How does a small protein grip a greasy surface fringed with positive charge? That is the problem posed by this site on a flavodoxin domain-containing protein from Francisellaceae. Its helices and loops expose hydrophobic side chains that favor burial, right beside lysines and arginines that need water or a polar partner.

The target sequence: MNILVIRGYSSENSFKQTIDVNNKKINLTVVHIGKPILVRKRLKQILSEHNFDNYDYIYVVSMSSCITSIIEERHFSKLCMITPFFLHSKSVRILLKSAPKDFFGCHILMLLNGFMGKFDSRIRVMLAELDIVTDNKYFEKGFENIQIITGLGHCLGEDGLLNIIREDLLAIAA

The starting design, a 66-residue minibinder with three helices: KMSDAKIFAFFSDFSIEELELALKYTSAFYKSVEKMDIDIDDKQEKLDQIEMVMDAIKKQLEVKKS

In silico complex, binder last:
């Protein structure tokens, strides 16, 4: 089983790892978007470097969830968003009053370049209960397949992310 | 994708107070991007886009304050 994980801009180096889940060998490919100002260019580069048909499941974290604006819809059924971050005019205005000031510019450029995520009933979404960066209520209204992960915030770290993916793969296999 | 008209329209719903904050944050972001260690052509493209955003915010402020 082959899994692609596309992490947000605060991540470490890209890597490949093999893990065992329920006596099944899972090949993880973990990549990230790097600097948020170049996120659209980086996601297009990931699309050119990886054939999404070669993966059984694809996990997209935070700002990487906006890849749904540039991928083919045939991949939506194998896509899972983890702590997604979409931009729209309402969320941008909220950012003016409550979020770190450095995020506003990046998010404006993403939005104005047409780099917004998509809502689709085929896409699965995982929200972190204690996440103050993701507008969880916005996603709860827009998606049908939502799971809330208790006791976690927006910043999952590598081990937290891998644990969520393991648990999701166990649940899928059941 | 980014056009002067789209950027201007995006800010049309913003209040004067919101536009002033947006201009302040966008100007600070411009300075931050100047210092980034990224490809020079990518940097210049982003700086040009940030300037278009600042200009659109300034135009909206002129309209709303006139």
């Amino acid at each position: 089983m082959n899994i692609l994980v596309i992490r947000g801009y605060s991540s470490e180096n890209s890597f490949k790892q093999t893990i065992d889940v329920n006596n099944k060998k899972i090949n993880l490919t973990v990549v990230h978007i790097g600097k948020p100002i170049l996120v659209r260019k980086r996601l297009k580069q990931i699309l050119s470097e990886h054939n999404f048909d070669n993966y059984d499941y694809i996990y997209v974290v935070s700002m990487s969830s906006c890849i749904t604006s540039i991928i083919e819809e045939r991949h939506f059924s194998k896509l899972c968003m983890i702590t997604p971050f979409f931009l729209h005019s309402k969320s941008v205005r909220i950012l003016l009053k409550s979020a770190p000031k450095d995020f506003f510019g990046c998010h404006i450029l993403m939005l104005l370049n047409g780099f917004m995520g998509k809502f689709d009933s085929r896409i699965r979404v995982m929200l972190a209960e204690l996440d103050i960066v993701t507008d969880n209520k916005y996603f709860e209204k827009g998606f049908e397949n939502i799971q809330i992960i208790t006791g976690l915030g927006h910043c999952l770290g590598e081990d937290g992310l891998l644990n969520i993916i393991r648990e999701d793969l166990l649940a899928i296999a059941a | 994708k980014m056009s002067d008209a789209k950027i201007f329209a995006f800010f049309s719903d913003f209040s004067i107070e919101e536009l002033e904050l947006a201009l302040k944050y966008t100007s600070a972001f411009y300075k931050s991007v100047e210092k980034m260690d990224i490809d020079i052509d990518d940097k210049q493209e982003k700086l040009d886009q940030i300037e278009m955003v600042m200009d659109a915010i300034k135009k909206q402020l002129e309209v709303k304050k006139s």

Every structure and every change in binding here is computed from a model of the interface, not measured. Each mutant is built on the best design so far, the template, and compared with it. All mutations are in the binder.

## Mutant 1: D13E and I50V

The binder's loop residue Asp13 grazes target Arg93, and its Ile50, in helix 3, rests on target Leu109. If we swap in D13E and I50V, does the binder hold on any differently?

Result: Not really; predicted binding is about the same, and the template stays. Glu13 only brushes target Ser89 and Arg93, while Val50 still reaches Leu109, so little seems to change.

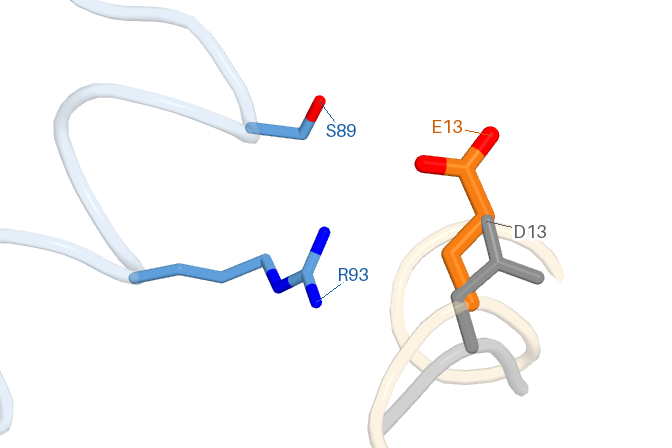
D13E beside target Ser89 and Arg93, with the old side chain gray, the new one orange and target residues blue. Only one of the repeated predictions is pictured each time, with dashes for its possible hydrogen bonds; the text counts only contacts that most of the models share.

## Mutant 2: F10I and M36D

Phe10, in binder helix 1, nestles among target Ser89, Val92, Ile108, Leu111 and Leu112. The binder's loop residue Met36 meets target Ile37. Might F10I with M36D make a weaker binder?

Result: Not weaker, just about equivalent in the prediction, so neither is kept. Ile10 retains target Val92 and Leu111, Asp36 forms a salt bridge with target Lys35, and binder Met2 gains a backbone hydrogen bond to target Leu112. These polar gains may offset the lost packing.

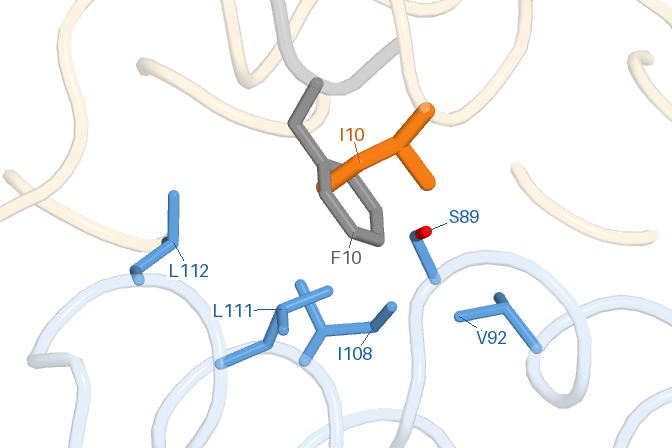
F10I among target Ser89, Val92, Ile108, Leu111 and Leu112.

## Mutant 3: K24E and I50L

Lys24, in binder helix 2, has no steady partner, while Ile50 touches target Leu109. Do K24E and I50L compromise binding relative to the template?

Result: No, the mutant is predicted to roughly match the template, which stays. Leucine preserves isoleucine's size and greasiness, but the modelled complex is too uncertain to show its contacts.

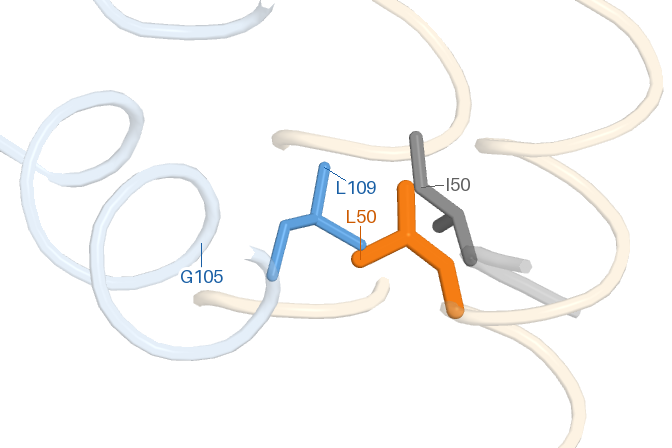
I50L near target Gly105 and Leu109.

## Mutant 4: K1N and T26S

The binder's terminal Lys1 skims target Arg40 and Leu112, and its Thr26, in helix 2, skims target Phe104. How would you rate K1N with T26S: helps, hurts, or neutral?

Result: Neutral, as computed, and the template is unchanged. The mutant cannot be placed reliably, though both old residues arguably have little contact to lose.

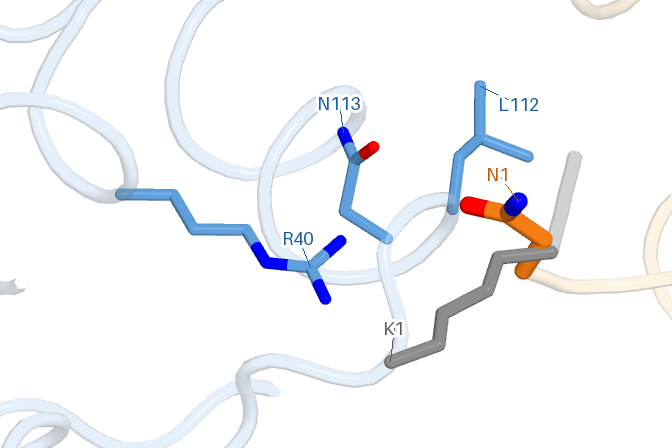
K1N near target Arg40, Leu112 and Asn113.

## Mutant 5: A22S and Y25Q

In binder helix 2, Ala22 touches target Phe104, and Tyr25 lies against target Leu96, Lys101 and Phe104. What would you expect A22S and Y25Q to do to binding strength, if anything?

Result: Probably strengthen it, the model says, and this becomes the template. Ser22 keeps the Phe104 contact, and Gln25 hydrogen-bonds to the target backbone at Leu96. Binder Phe29 and Ser32 also pick up target Asp102. An amide may suit this spot by both packing and bonding, but the two mutations share the credit.

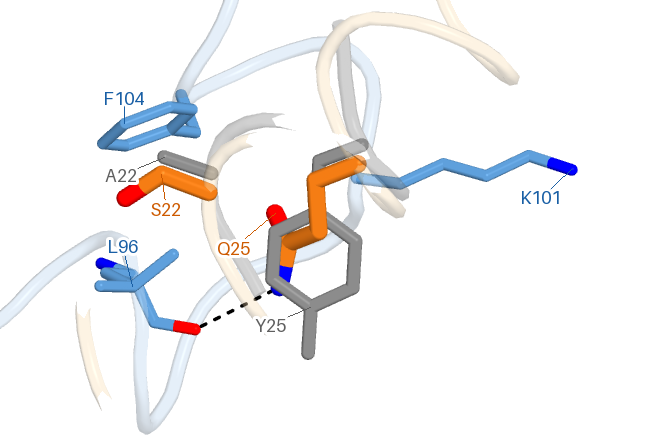
Y25Q and A22S beside target Leu96, Lys101 and Phe104.

## Mutant 6: F10M and E18W

Binder Phe10 now touches target Ser89, Val92, Ile108 and Leu111, while Glu18, in helix 2, forms a salt bridge with target Arg93. If we swap in F10M and E18W, does the hold change?

Result: Yes, the binder is predicted to lose hold. Met10 keeps only target Leu111, and Trp18 leans on target Arg93 and Lys97 without pairing their charges. Thinner packing and the missing salt bridge may both contribute. The template stays.

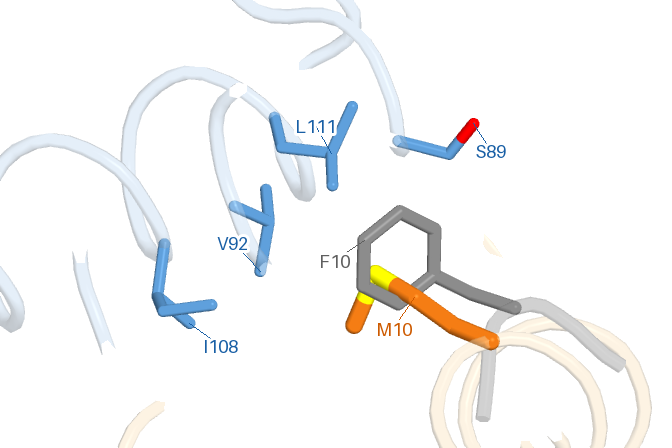
F10M among target Ser89, Val92, Ile108 and Leu111.

## Mutant 7: F10Y and F11M

Beside Phe10 and its patch around target Val92, the binder's Phe11 lightly touches target Ile108. Could you tell me whether F10Y with F11M makes a weaker binder?

Result: Yes, a weaker binder by prediction, so it is set aside. Tyr10 hydrogen-bonds to target His107, which Met11 also touches. The binder shifts, gaining target Phe115 but giving up contacts with Val92, Leu96 and Leu112. The new hydroxyl may favor a less suitable placement.

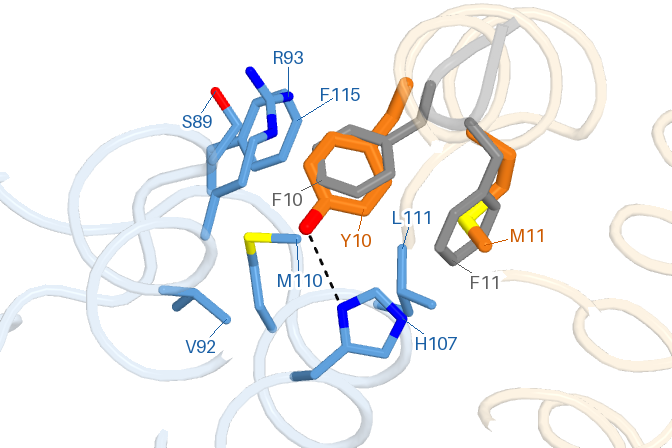
F10Y and F11M with target Ser89, Val92, His107, Met110, Leu111 and Phe115.

## Mutant 8: F10Y and L21K

Binder Phe10 again starts against the target's Val92 patch, and Leu21, in helix 2, covers target Leu96. Do F10Y and L21K compromise binding?

Result: Yes, they compromise modelled binding and are dropped. Tyr10 again bonds to target His107 and leaves Val92 and Ile108. Lys21 bonds to the target's Leu96 backbone, while binder Gln25 loses its own bond there. Losing Val92 may matter: methionine and tyrosine at position 10 both give it up, whereas the tolerated isoleucine keeps it.

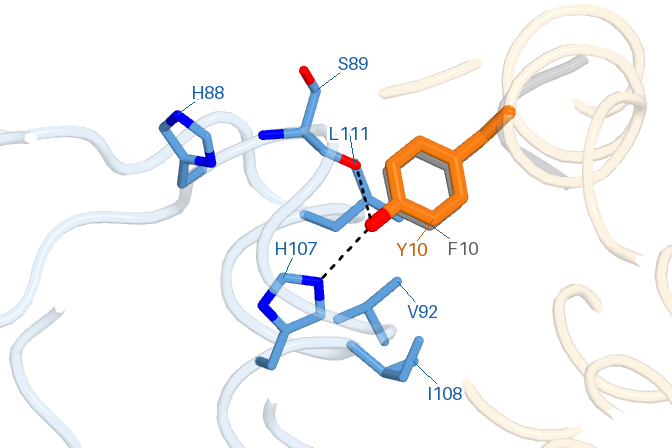
F10Y with target Ser89, Val92, His107, Ile108 and Leu111.

## Mutant 9: F29W and I50V

Phe29, in binder helix 2, sits among target Ile37, Asp102, Gly105, Cys106 and Leu109, the last shared with binder Ile50. Do F29W and I50V help, hurt, or neither?

Result: They hurt predicted binding, and the template stands. Trp29 keeps those neighbors, adds target Lys101 and hydrogen-bonds to Asp102, while Val50 nearly loses Leu109. Since valine is tolerated in mutant 1, perhaps the larger ring disturbs their shared packing. Extra contacts need not mean a better fit.

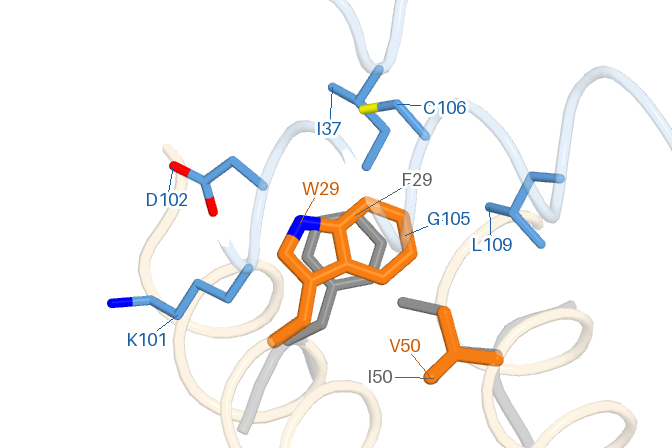
F29W and I50V with target Ile37, Lys101, Asp102, Gly105, Cys106 and Leu109.

## Mutant 10: K1M and Q25N

Binder Lys1 brushes target Leu112 and Asn113. Binder Gln25 bonds to the target's Leu96 backbone and touches Phe104. What should K1M with Q25N do to binding strength?

Result: Probably weaken it, by the computation, so neither is kept. Met1 remains a glancing contact. Asn25 touches target Lys101 and Phe104 but loses Leu96, plausibly because it is a carbon shorter, and binder Ser22 comes away from Phe104.

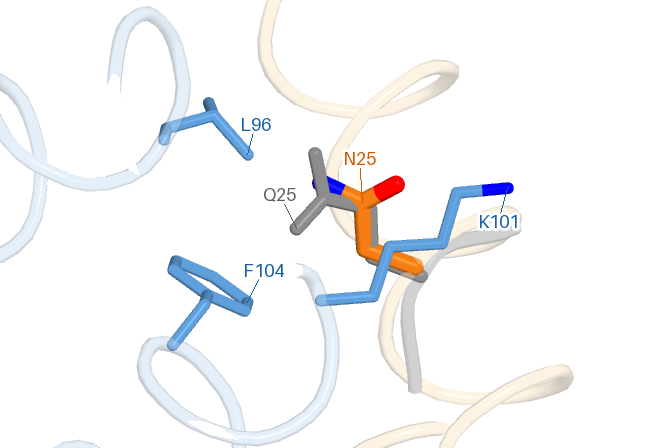
Q25N beside target Leu96, Lys101 and Phe104.

## Mutant 11: K24E and K46Y

Binder Lys24 still lacks a lasting contact, and Lys46, in helix 3, lies along target Ile37 and Leu109. With K24E and K46Y swapped in, does the binder hold on any differently?

Result: Yes, it is predicted to hold on far better, and it becomes the template. Tyr46 lies against target Ile37 and Arg40, while Glu24 finds no steady partner. A ring may suit this greasy, cationic edge better than lysine. Both mutations also make the binder less positive, which could ease repulsion.

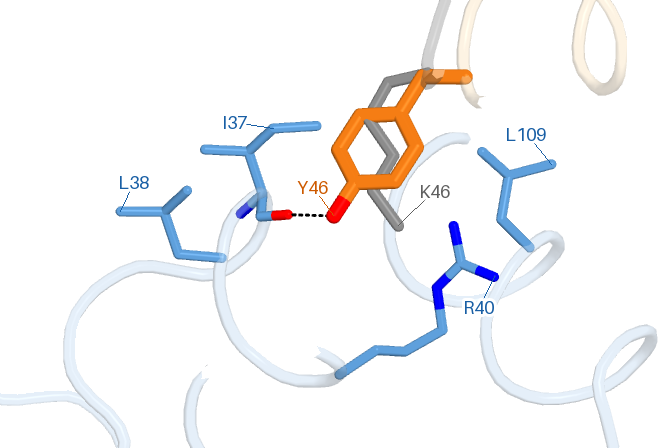
K46Y beside target Ile37, Leu38, Arg40 and Leu109.

## Mutant 12: Q25Y and Y46K

Binder Gln25 bonds to target Leu96 and touches Lys101, and binder Tyr46 meets target Ile37 and Arg40. Might restoring the starting residues, through Q25Y and Y46K, make a weaker binder?

Result: Yes, a far weaker one in the model, so the template stays. Lys46 returns to target Ile37 and Leu109, leaving Arg40. Tyr25 keeps the Leu96 backbone bond and adds target Phe104, so suspicion falls mainly on position 46, though the pair cannot settle it.

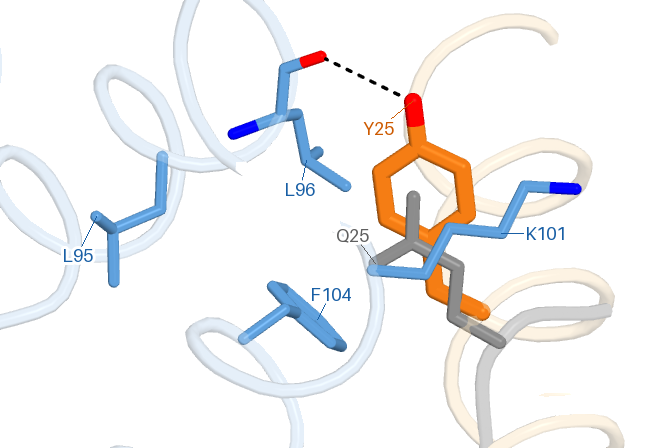
Q25Y beside target Leu95, Leu96, Lys101 and Phe104.

## Mutant 13: F11Y and E18D

In this template, binder Phe11 presses on target Phe104 and Ile108, and Glu18 forms salt bridges with target Arg93 and Lys97. Do F11Y and E18D compromise binding?

Result: Yes, predicted binding suffers greatly, and both are discarded. No dependable structure emerges to explain why. On chemistry alone, a hydroxyl could be costly to bury, and a shorter acid could fall short of its partners.

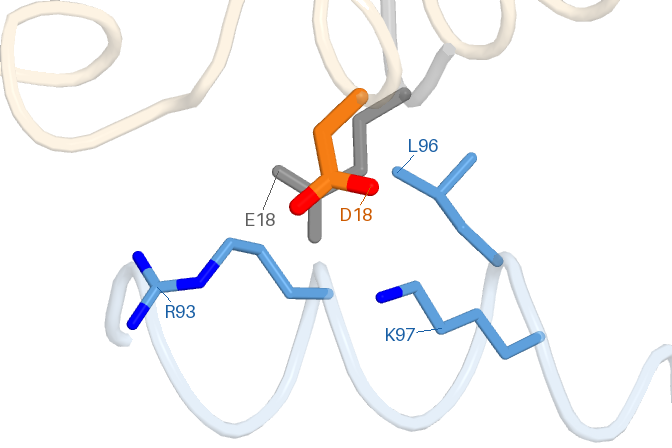
E18D near target Arg93, Leu96 and Lys97.

## Mutant 14: F11W and F29I

Binder Phe11 covers target Phe104 and Ile108, while binder Phe29 fits against target Ile37, Gly105, Cys106 and Leu109. Your rating for F11W with F29I: helps, hurts, or neutral?

Result: Hurts, by a large predicted margin, and the template holds. Tryptophan might crowd one spot and isoleucine underfill the other, but the binder's placement is too doubtful to tell.

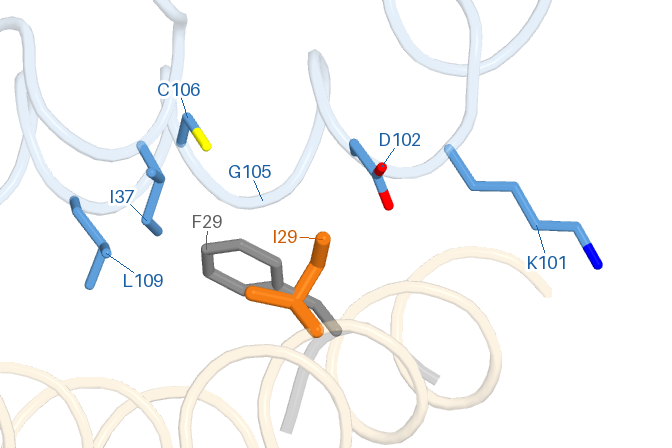
F29I with target Ile37, Gly105, Cys106 and Leu109.

## Mutant 15: K1M and I50L

Binder Lys1 only grazes target Leu112 and Asn113, and Ile50 rests on target Leu109. What would you expect K1M and I50L to do to binding?

Result: Probably strengthen it, according to the prediction, and this is the new template. Met1 settles onto target Leu112 and Asn113, and Leu50 keeps Leu109, although binder Tyr46 no longer rests on target Arg40. Better hydrophobic packing is a plausible cause. Each mutation appears earlier in a pair that brings no gain, so context may matter.

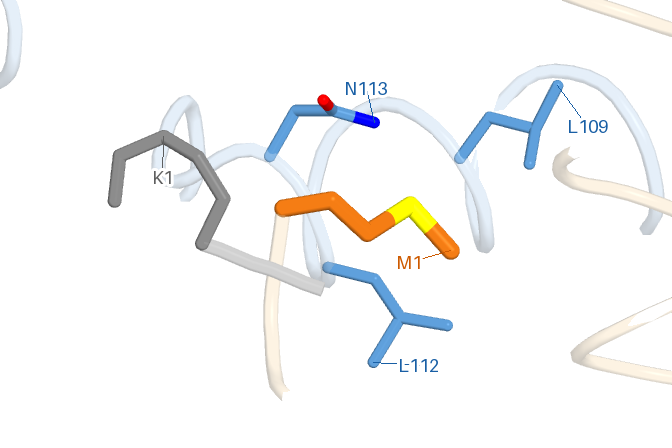
K1M beside target Leu109, Leu112 and Asn113.

## Mutant 16: Q25N and Y46K

Binder Gln25 bonds to the target backbone at Leu96. Binder Tyr46 now does likewise at Ile37, while touching target Leu109. If we swap in Q25N and Y46K, is the hold any different?

Result: Yes, the predicted hold is far weaker, and the template stays. The new contacts cannot be read with confidence, but the loss agrees with mutants 10 and 12, each of which carries one of these mutations.

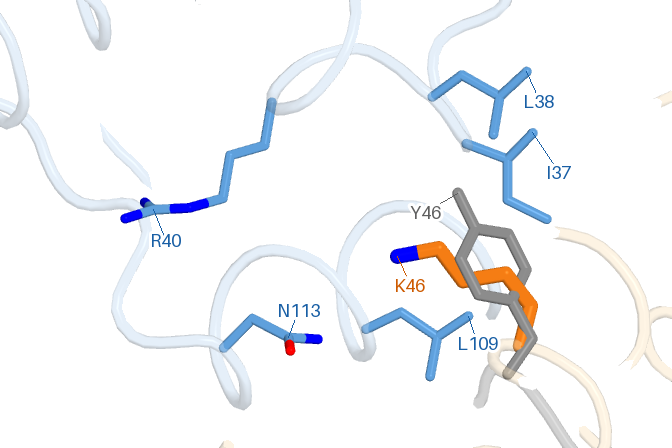
Y46K near target Ile37, Leu38, Arg40, Leu109 and Asn113.

## Mutant 17: Y46W and Q49D

In binder helix 3, Tyr46 hydrogen-bonds to the target's Ile37 backbone, and Gln49 to target Asn113. Would Y46W with Q49D make a weaker binder?

Result: Yes, far weaker as modelled, and neither is kept. Trp46 still covers target Ile37 and Leu109, and Asp49 lies against Leu109, but both hydrogen bonds vanish, and binder Ser22 leaves target Leu96. The lost bonds and a charge beside leucine could each be costly.

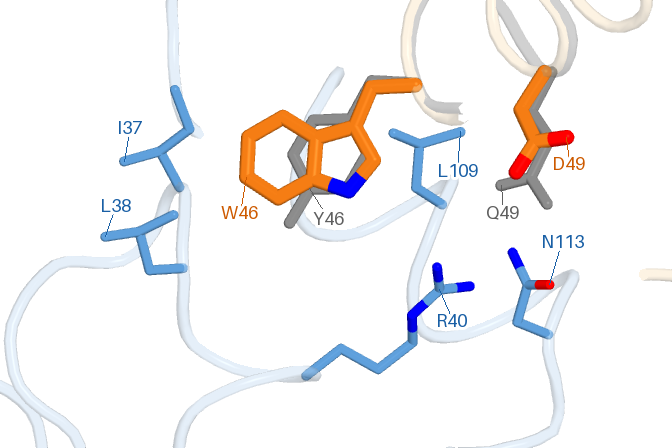
Y46W and Q49D with target Ile37, Leu38, Arg40, Leu109 and Asn113.

## What does this target want?

The best design is mutant 15, predicted to bind far better than the start through a confidently modelled interface. It carries K1M, A22S, K24E, Y25Q, K46Y and I50L.

Its sequence: MMSDAKIFAFFSDFSIEELELSLEQTSAFYKSVEKMDIDIDDKQEYLDQLEMVMDAIKKQLEVKKS

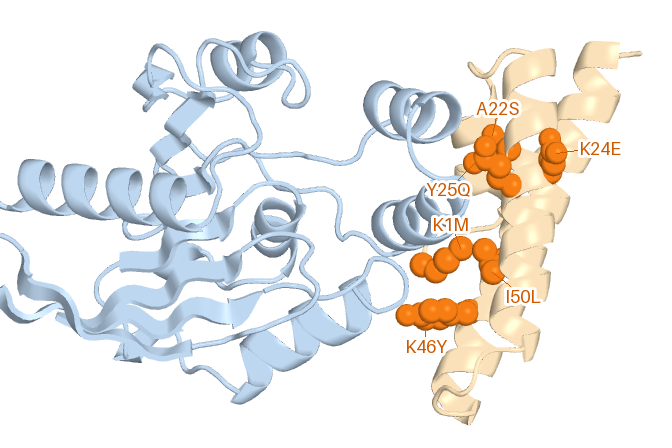
The final complex, with the target pale blue, the binder pale orange and side chains that differ from the start as orange spheres.

The predictions favor a hydrophobic center that fits closely. Binder Phe10 and Phe11 cover target Val92, Phe104, Ile108 and Leu111, binder Leu21 covers target Leu96, and binder Phe29 lies over target Ile37 and Gly105. Aliphatic side chains at binder positions 1 and 50 extend the cover to target Leu112 and Leu109.

Around that center, they favor side chains that both pack and bond to the target backbone: Gln25, alongside a small Ser22, and Tyr46. Binder Gln49 bonds to target Asn113. Acids answer the positive rim, with binder Asp13 and Glu18 at target Arg93, Glu18 also at Lys97, and binder Asp42 and Glu45 at target Lys41 and Arg40.

Because every mutant pairs two mutations, warnings about single residues remain inferences. The predictions lean against lysine at binder position 46, tyrosine or methionine at 10, shortening Gln25, replacing Phe11, Glu18 or Phe29, and giving up the hydrogen bonds at 46 and 49. They favor keeping the greasy center snug and giving polar groups the length to reach a partner.